The target was a vertebrate protein-tyrosine-phosphatase.

Target sequence: MLQLCRITDALLISNARSACSDELVRQEGVTLCINVSKQQPFPSARVGTLRVPVYDDPAENLYRHLDRCADAVRGEEGRGGTTLVYCKNGRSRSAAVCAAYLMKHHSLSLADAFQMVKTARPVVEPNPGFWAQLEKYEQELERRRAEESGDLTAPPR

Starting minibinder sequence: SERARRDYRRMRRRVRWKLERYRPRLSPEKYRELRRRARELLREHRRLLPSENPVVPSYAPGMTLEDALEDQFDDVIDALMFALDDVIMELLR

Structure prediction before any mutation:
């Protein structure tokens, strides 16, 4: 079954076959496609494109792409657009990227971010390496927020 | 072959990861049944791995053989994960 799964007003997740339906892409108002794969195609529709060329393997470095992808979704949202994030099966790679966006720009824990993605697309399950990378990203985001808050005041003794 | 052993280890890791996420949601008896069913599914899907049934795939311009084999591996994993989801949903009922 072809479907684009909606996580937020600005964010959809799917497999590649669904993402390559120009009709669905147009119907859902997709303006940016983030394709988390080495070889899966982009739709023929006139949309923005961003490729993240990784296999679905625990040894792949997805972490290095998370910040840029999360910001790409947010930037598109700020322009009134809607982003579709997909990989071949819409199970692991794309789910990890969606969780990263939710953690960064909705200030969610990894657990809560993942639950939002899982609710939208029940089959999602990042591989264990990507899960570990998401935990690392969560810690990094927490560190950044603590530094931003602490820069304004000295803590009491 | 080495690729076959590597791919089977990758498949087993994905199954173990999935089962561990559901362990707290199942009774010990149901979790033992899930493990039993998972072992059967692993045996069945192992035979579908591209390293077990080597056919030179047709592939698009710019796609390497490695990319095509990884794509076929993803197909087998997706099928296995769907089959496990069915078992898990049955046991959670």
């Amino acid at each position: 079954m072809l479907q684009l799964c909606r996580i937020t007003d600005a964010l959809l997740i799917s497999n590649a076959r669904s993402a390559c339906s120009d009709e669905l892409v147009r119907q859902e108002g997709v303006t940016l496609c983030i394709n988390v794969s080495k070889q899966q195609p982009f739709p023929s529709a006139r949309v923005g494109t961003l490729r993240v060329p990784v296999y679905d393997d625990p040894a792949e470095n997805l972490y290095r792409h998370l910040d840029r992808c999360a910001d790409a979704v947010r930037g598109e949202e700020g322009r009134g657009g809607t982003t579709l994030v997909y990989c071949k099966n819409g199970r692991s790679r794309s789910a990890a990227v969606c969780a990263a966006y939710l953690m960064k720009h909705h200030s969610l824990s990894l657990a809560d971010a993942f639950q939002m993605v899982k609710t939208a697309r029940p089959v999602v399950e990042p591989n264990p390496g990507f899960w570990a990378q998401l935990e690392k990203y969560e810690q990094e985001l927490e560190r950044r927020r603590a530094e931003e808050s602490g820069d304004l005041t000295a803590p009491p003794r | 072959s080495e690729r076959a052993r590597r791919d089977y280890r990758r498949m087993r890791r994905r199954v173990r990861w999935k089962l561990e996420r559901y362990r707290p949601r199942l009774s010990p008896e149901k979790y033992r049944e899930l493990r039993r069913r998972a072992r059967e599914l692993l045996r069945e899907h192992r035979r579908l791995l591209p390293s077990e049934n080597p056919v030179v795939p047709s592939y698009a311009p710019g796609m390497t053989l490695e990319d095509a084999l990884e794509d076929q591996f993803d197909d087998v994993i997706d099928a296995l994960m769907f089959a496990l989801d069915d078992v898990i949903m049955e046991l959670l009922r």

All structures and binding effects below are model predictions, and experiments might show otherwise.

## Candidate 1

The binder's third helix took two mutations, glutamate 66 to aspartate and phenylalanine 82 to tryptophan. Glu66 had rested against target Tyr55, and Phe82 against target Val123. The candidate was a poorer predicted binder than the starting design, which remained the running best. Trp82 still met Val123, but the shorter Asp66 only grazed Tyr55, so the larger ring apparently added nothing to offset that loss.

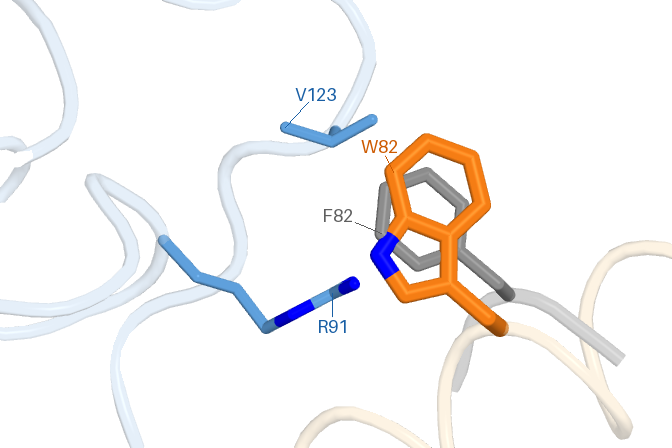
Phenylalanine 82 to tryptophan beside target Arg91 and Val123, with the old side chain gray, the new one orange and target residues blue. Throughout, dashed lines are the polar contacts of just the one model drawn; the description keeps to bonds found in a majority of the models.

## Candidate 2

Glycine 62 to tyrosine altered a binder loop near target Gln39, while aspartate 67 to glutamate lengthened a residue hydrogen-bonded to target Gln39 and Tyr55. This made a poorer predicted binder. Tyr62 found no lasting partner, Glu67 lost both hydrogen bonds, and the binder shifted on the target. The extra methylene may have misplaced the carboxylate.

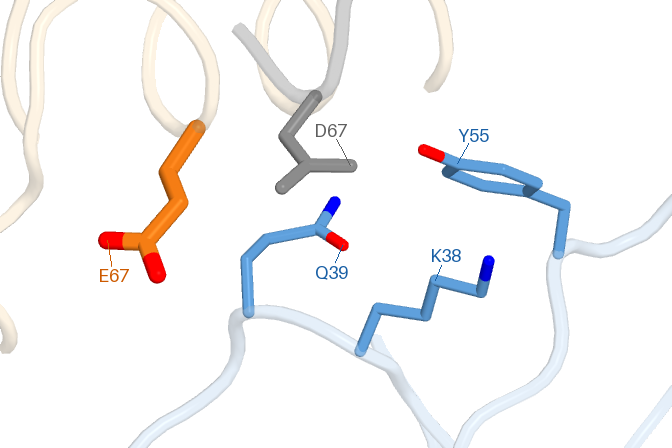
Aspartate 67 to glutamate, with target Lys38, Gln39 and Tyr55.

## Candidate 3

The binder mutations were arginine 21 to histidine, methionine 63 to tyrosine, glutamate 70 to valine and phenylalanine 82 to leucine. The original residues had, respectively, brushed target Glu125 and lain against target Gln39, Tyr55 and Val123. A far poorer predicted binder resulted. It could not be placed reliably on the target, leaving no contacts from which to assign blame.

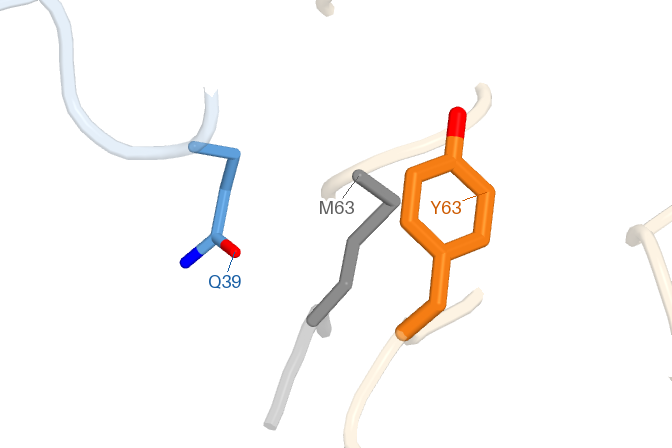
Methionine 63 to tyrosine near target Gln39, overlaid on the earlier pose.

## Candidate 4

Aspartate 71 to glutamine was paired with phenylalanine 82 to aspartate. Binder Asp71 had hydrogen-bonded to target Gln40 and held target Lys88 through packing, a backbone hydrogen bond and a salt bridge, while Phe82 covered target Val123. The pair gave a much poorer predicted binder, with an uncertain binding position. Neutralizing the lysine's partner and putting a charge beside the valine were both plausible costs.

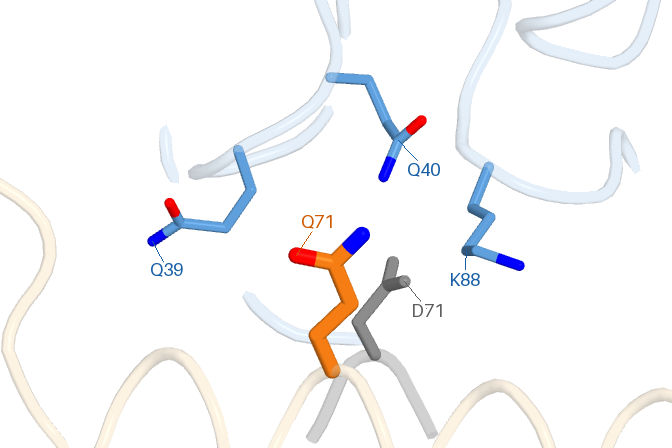
Aspartate 71 to glutamine, with target Gln39, Gln40 and Lys88.

## Candidate 5

Aspartate 74 to glutamate and aspartate 78 to asparagine changed the middle of the binder's third helix. Asp74 had formed a salt bridge with target Arg93 and a backbone hydrogen bond with target Asn89, close to the like charge of target Asp56. Asp78 had leaned on Asn89 and paired with target Arg91.

This candidate was a far better predicted binder and became the running best. Glu74 kept its partners, still near Asp56, and also packed against target Lys88, while Asn78 replaced the Arg91 salt bridge with a hydrogen bond. Binder Tyr59 settled onto target Gln40 and Pro41, although binder Arg14 lost a salt bridge to Asp56. Longer reach and less crowded negative charge may both have helped.

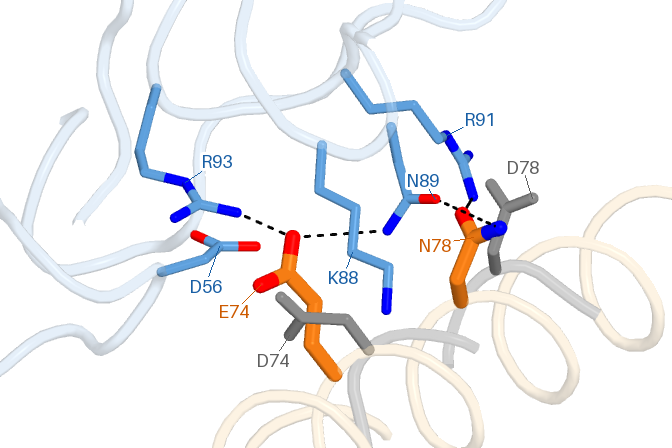
Aspartate 74 to glutamate and aspartate 78 to asparagine, with target Asp56, Lys88, Asn89, Arg91 and Arg93.

## Candidate 6

Glutamate 74 to aspartate, which shortened the partner of target Lys88, Asn89 and Arg93, came with arginine 10 to glycine, alanine 60 to threonine and aspartate 67 to serine. Binder Arg10 had paired with target Asp57, Ala60 had skimmed target Gln39, and Asp67 had bonded to Gln39 and target Tyr55. The outcome was a far poorer predicted binder with no dependable placement. Several polar contacts were probably disturbed together, and glycine may also have loosened the first helix.

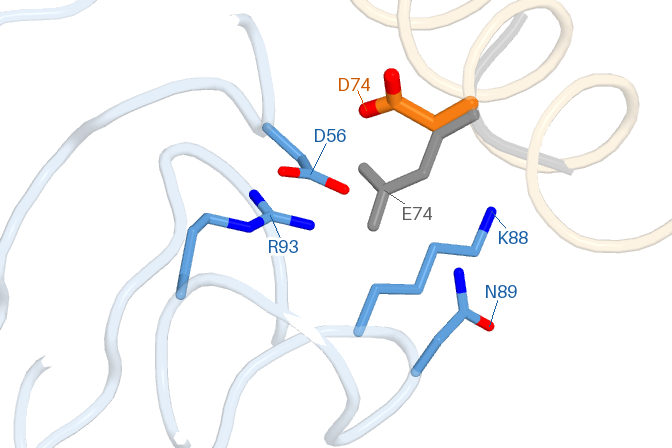
Glutamate 74 to aspartate, overlaid on the earlier pose, with target Asp56, Lys88, Asn89 and Arg93.

## Candidate 7

The binder received lysine 18 to serine and phenylalanine 82 to threonine. Lys18 had paired with target Glu125 but lay near the positive target Arg91, and Phe82 rested on Arg91 and target Val123. Together they produced a better predicted binder, and both were carried forward.

Ser18 hydrogen-bonded to Glu125, and Thr82 to Arg91. Binder Trp17 gained packing on Glu125 and a hydrogen bond to the backbone of target Pro126, and binder Arg14 recovered its salt bridge to target Asp56. Small hydroxyl side chains probably suited this charged patch, keeping polar contacts without repelling Arg91.

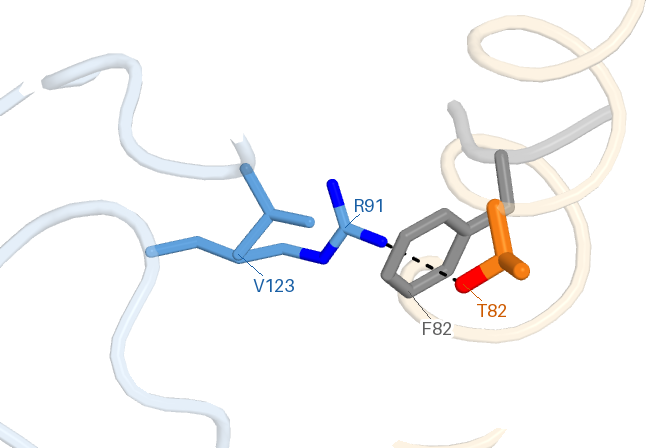
Phenylalanine 82 to threonine, with target Arg91 and Val123.

## Candidate 8

The third helix carried aspartate 67 to threonine, aspartate 71 to glutamine, asparagine 78 to threonine and threonine 82 to leucine. The binder's two aspartates had engaged target Gln39, Tyr55, Gln40 and Lys88, while Asn78 and Thr82 both bonded to target Arg91. This was a much poorer predicted binder than the running best, and its position was unresolved. Polar pairing was probably weakened all along the helix.

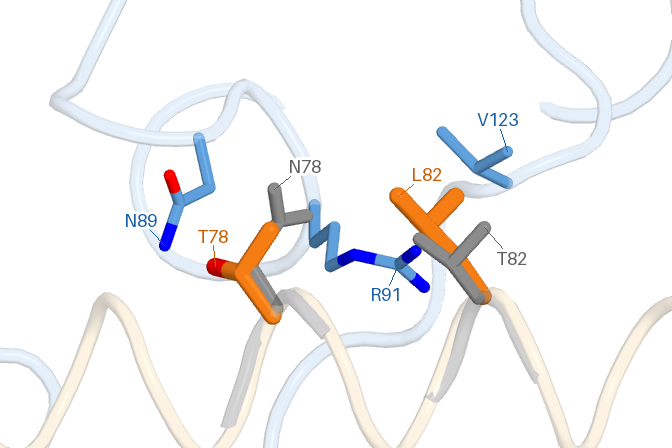
Asparagine 78 to threonine and threonine 82 to leucine, overlaid on the earlier pose, with target Asn89, Arg91 and Val123.

## Candidate 9

Arginine 21 to phenylalanine and tyrosine 59 to asparagine joined glutamate 66 to aspartate and glutamate 70 to glutamine. Binder Arg21 had paired with target Glu125, and Tyr59 had bonded to target Gln40 and Lys88 while covering Pro41. Both glutamates bordered target Tyr55. The set yielded a far poorer predicted binder. Phe21 lay against target Lys118 instead, contacts with Tyr55 changed little, and Asn59 held nothing consistently. Losing the tyrosine's ring and hydroxyl was a likely contributor.

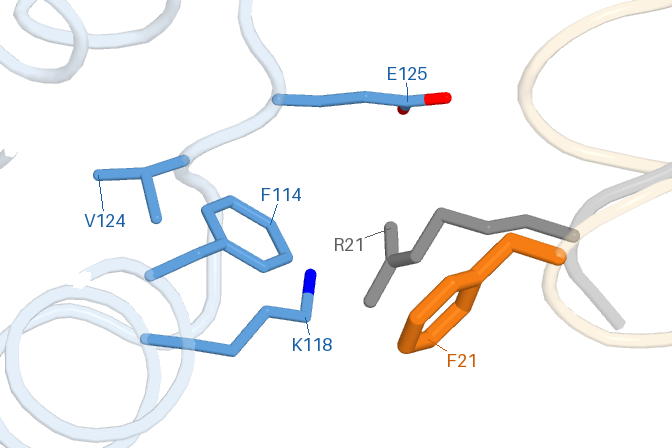
Arginine 21 to phenylalanine, with target Phe114, Lys118, Val124 and Glu125.

## Candidate 10

The mutations were arginine 10 to lysine, arginine 21 to glutamate, glutamate 66 to methionine and aspartate 67 to glutamate. The binder's arginines had formed salt bridges with target Asp57 and Glu125, Glu66 had grazed target Tyr55, and Asp67 had bonded to Tyr55 and target Gln39. Again the candidate was a far poorer predicted binder. Lys10 scarcely reached Asp57, Met66 had no stable contact, and Glu67 lacked the hydrogen bonds. Glu21 faced Glu125, probably turning attraction into repulsion.

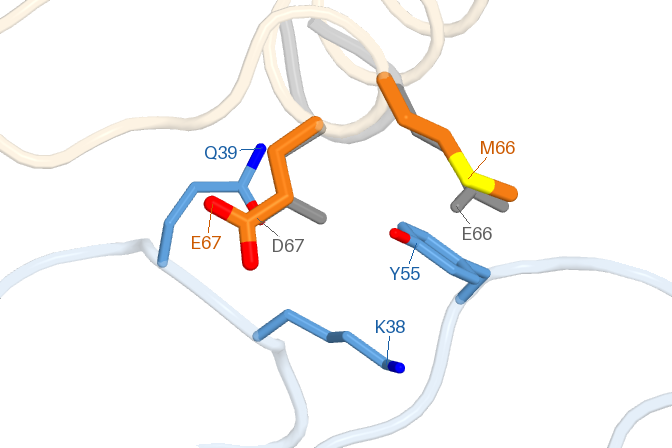
Aspartate 67 to glutamate and glutamate 66 to methionine, with target Lys38, Gln39 and Tyr55.

## Candidate 11

Arginine 14 to alanine accompanied aspartate 71 to glutamate. Binder Arg14 had paired with target Asp56 and lain against target Asn127, and Asp71 had held target Gln40 and Lys88. The result was a poorer predicted binder. Glu71 retained both partners and added packing on target Gln39, whereas Ala14 lost touch with the target, making the missing arginine the likelier cause.

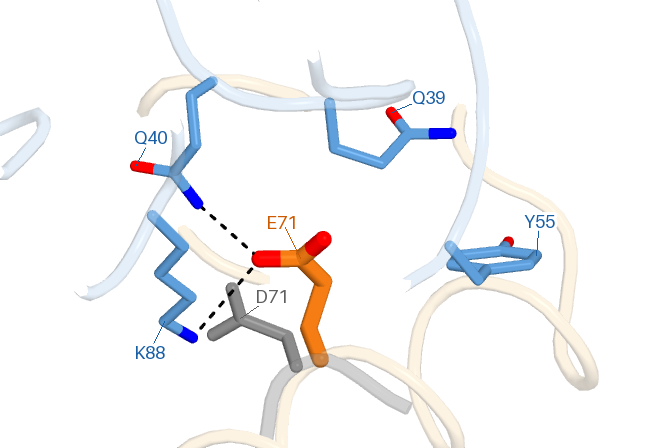
Aspartate 71 to glutamate, with target Gln39, Gln40, Tyr55 and Lys88.

## Candidate 12

Glutamate 70 to aspartate and aspartate 71 to glycine shortened the binder residues facing target Tyr55 and target Gln40 and Lys88, respectively. They gave a much poorer predicted binder that could not be positioned with confidence. Glycine offered no carboxylate to the lysine and may have weakened the helix.

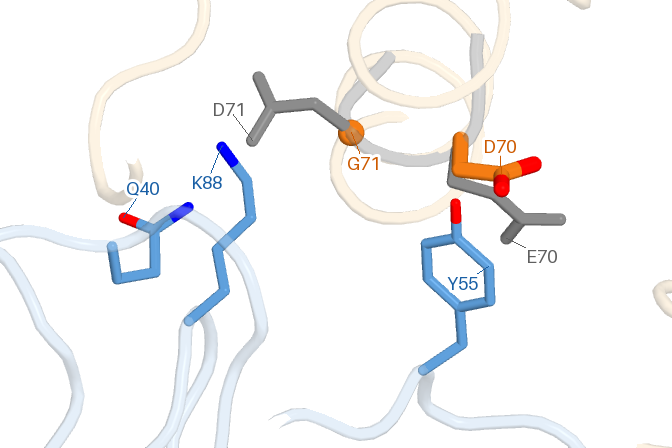
Aspartate 71 to glycine and glutamate 70 to aspartate, overlaid on the earlier pose, with target Gln40, Tyr55 and Lys88.

## Candidate 13

The binder took tyrosine 22 to lysine, isoleucine 77 to glutamine, methionine 81 to phenylalanine and methionine 89 to alanine. Tyr22 had brushed target Lys118, Met81 had brushed target Arg91 and Glu125, and the other two had no lasting target contact. This candidate, a better predicted binder, became the running best with all four mutations.

Lys22 formed a salt bridge with Glu125, whose backbone also gained a hydrogen bond from binder Arg14. Gln77, Phe81 and Ala89 touched the target faintly or not at all. The added charge pair was the most evident explanation, though it was not tested alone.

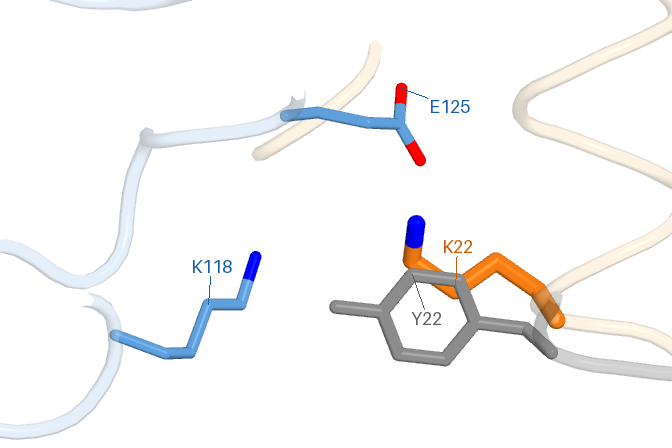
Tyrosine 22 to lysine, with target Lys118 and Glu125.

## Candidate 14

Arginine 21 to tyrosine and lysine 22 to leucine replaced the binder's two positive partners of target Glu125. Glutamate 70 to glutamine and aspartate 85 to glutamate altered residues contacting target Tyr55 and Arg91, respectively. A far poorer predicted binder emerged. Gln70 added a bond to the backbone of target Asp56 and Glu85 reached target Val123, but Tyr21 and Leu22 disengaged, and binder Tyr59 left target Gln40. Losing both salt bridges to Glu125 probably outweighed the gains.

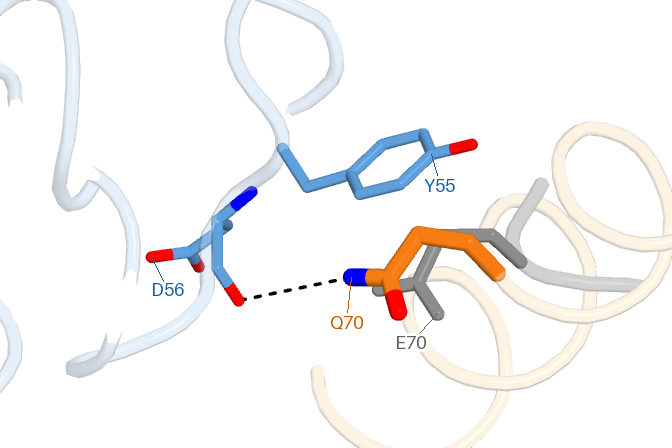
Glutamate 70 to glutamine, with target Tyr55 and Asp56.

## Candidate 15

Serine 18 to glutamine changed a binder residue hydrogen-bonded to target Glu125, and aspartate 71 to threonine changed the partner of target Gln40 and Lys88. The pair made a much poorer predicted binder. Thr71 kept the Gln40 bond but could form no salt bridge, and Gln18 lost Glu125. The binder shifted, taking its Arg14 and Trp17 toward target Pro58, which suggested that the lost contacts had helped hold it in register.

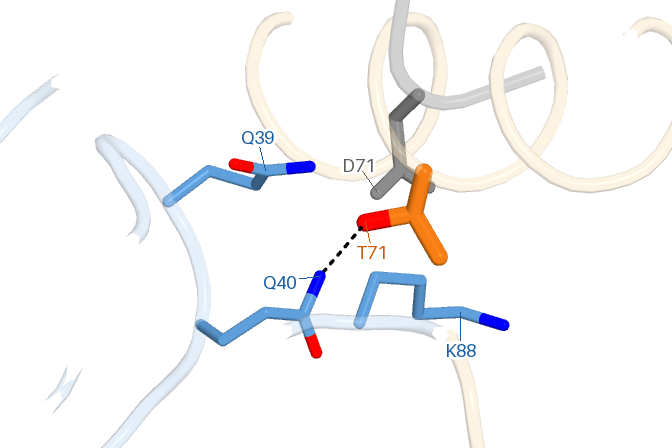
Aspartate 71 to threonine, with target Gln39, Gln40 and Lys88.

## Candidate 16

The mutations were arginine 14 to valine, alanine 60 to methionine, glutamate 74 to alanine and phenylalanine 81 to tryptophan. Binder Arg14 had engaged target Asp56, Glu125 and Asn127, Glu74 had paired with target Arg93, and the other two were marginal contacts. This proved a far poorer predicted binder. Val14 lost every contact and Ala74 lost the salt bridge, while Met60 stayed marginal. Trp81 packed on target Arg91, but extra bulk apparently could not replace two charge pairs.

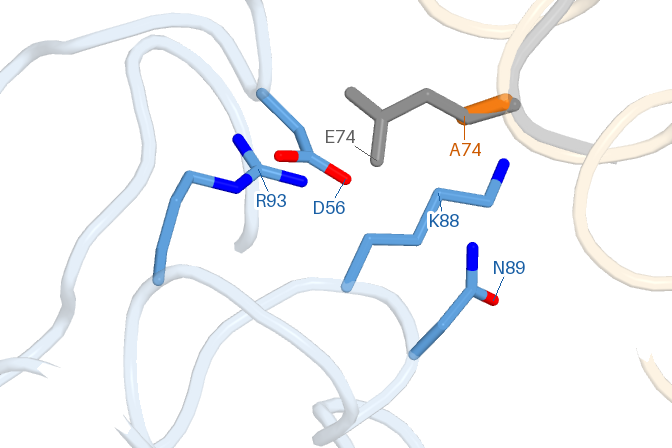
Glutamate 74 to alanine, with target Asp56, Lys88, Asn89 and Arg93.

## Candidate 17

Aspartate 71 to leucine and aspartate 75 to serine replaced the two binder acids paired with target Lys88, the first of which also bonded to target Gln40. The candidate was a far poorer predicted binder, with no reliable binding position. The lysine had probably been left without a countercharge.

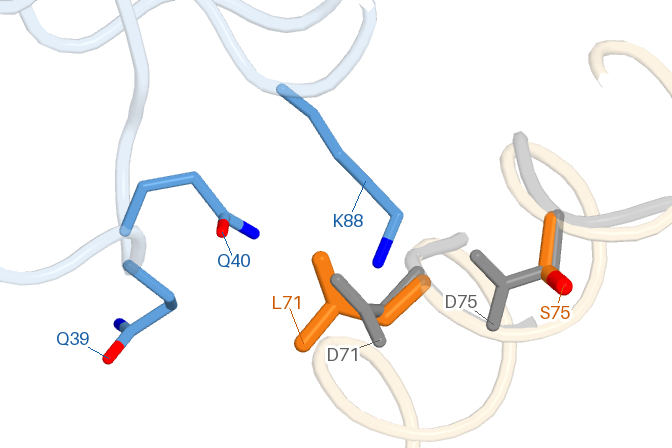
Aspartate 71 to leucine and aspartate 75 to serine, overlaid on the earlier pose, with target Gln39, Gln40 and Lys88.

## Candidate 18

Arginine 21 to leucine and glutamate 70 to isoleucine made two binder positions hydrophobic. Arg21 had formed a salt bridge with target Glu125, and Glu70 had lain against target Tyr55. The candidate was about as good a predicted binder as the running best, which was retained. Each new side chain packed against its predecessor's partner. Neither charge seemed essential, perhaps because binder Lys22 remained available to Glu125 and the Tyr55 contact relied on packing.

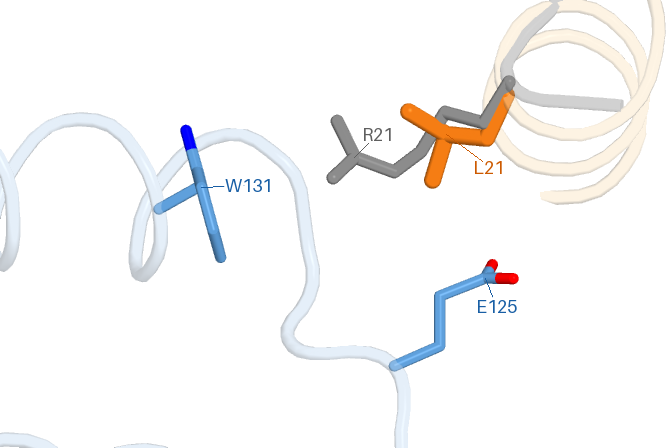
Arginine 21 to leucine, with target Glu125 and Trp131.

## Final design

Candidate 13 was the best overall, a far better predicted binder than the starting design, with a confidently modelled interface. It combined the mutations of candidates 5, 7 and 13.

Final sequence: SERARRDYRRMRRRVRWSLERKRPRLSPEKYRELRRRARELLREHRRLLPSENPVVPSYAPGMTLEDALEDQFEDVQNALFTALDDVIAELLR

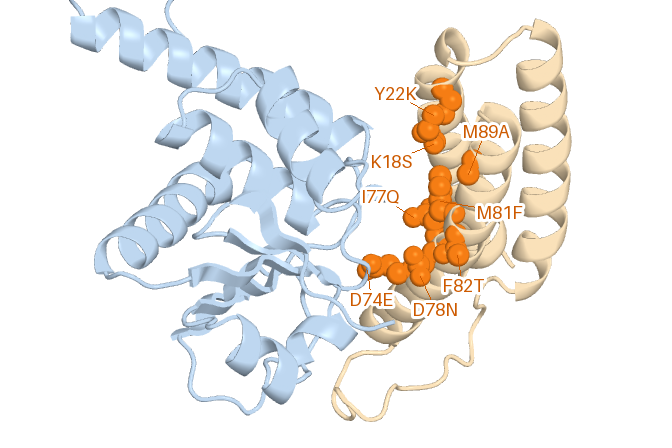
The final complex, with the target pale blue, the binder pale orange and side chains differing from the start as orange spheres.

The predictions favored a largely polar interface, though no mutation was tested alone. On the binder's third helix, they favored Asp67 for target Gln39 and Tyr55, acids at 71 and 75 for target Lys88, and Glu74 for target Arg93. Target Arg91 was well served by the binder's neutral Asn78 and Thr82 together with Asp85, and loop residue Tyr59 covered target Gln40 and Pro41.

On the binder's first helix, the favored residues were Arg10 and Arg14 for target Asp57 and Asp56, and Trp17 against target Pro128 and Trp131. Target Glu125 was best met by the small Ser18 and a positive charge nearby, as from Lys22. Binder positions 21 and 70 tolerated leucine and isoleucine together. The predictions disfavored combinations that removed the charge at 71, shortened 74, replaced Arg14, Tyr59 or Asp67, or put an acid opposite target Glu125.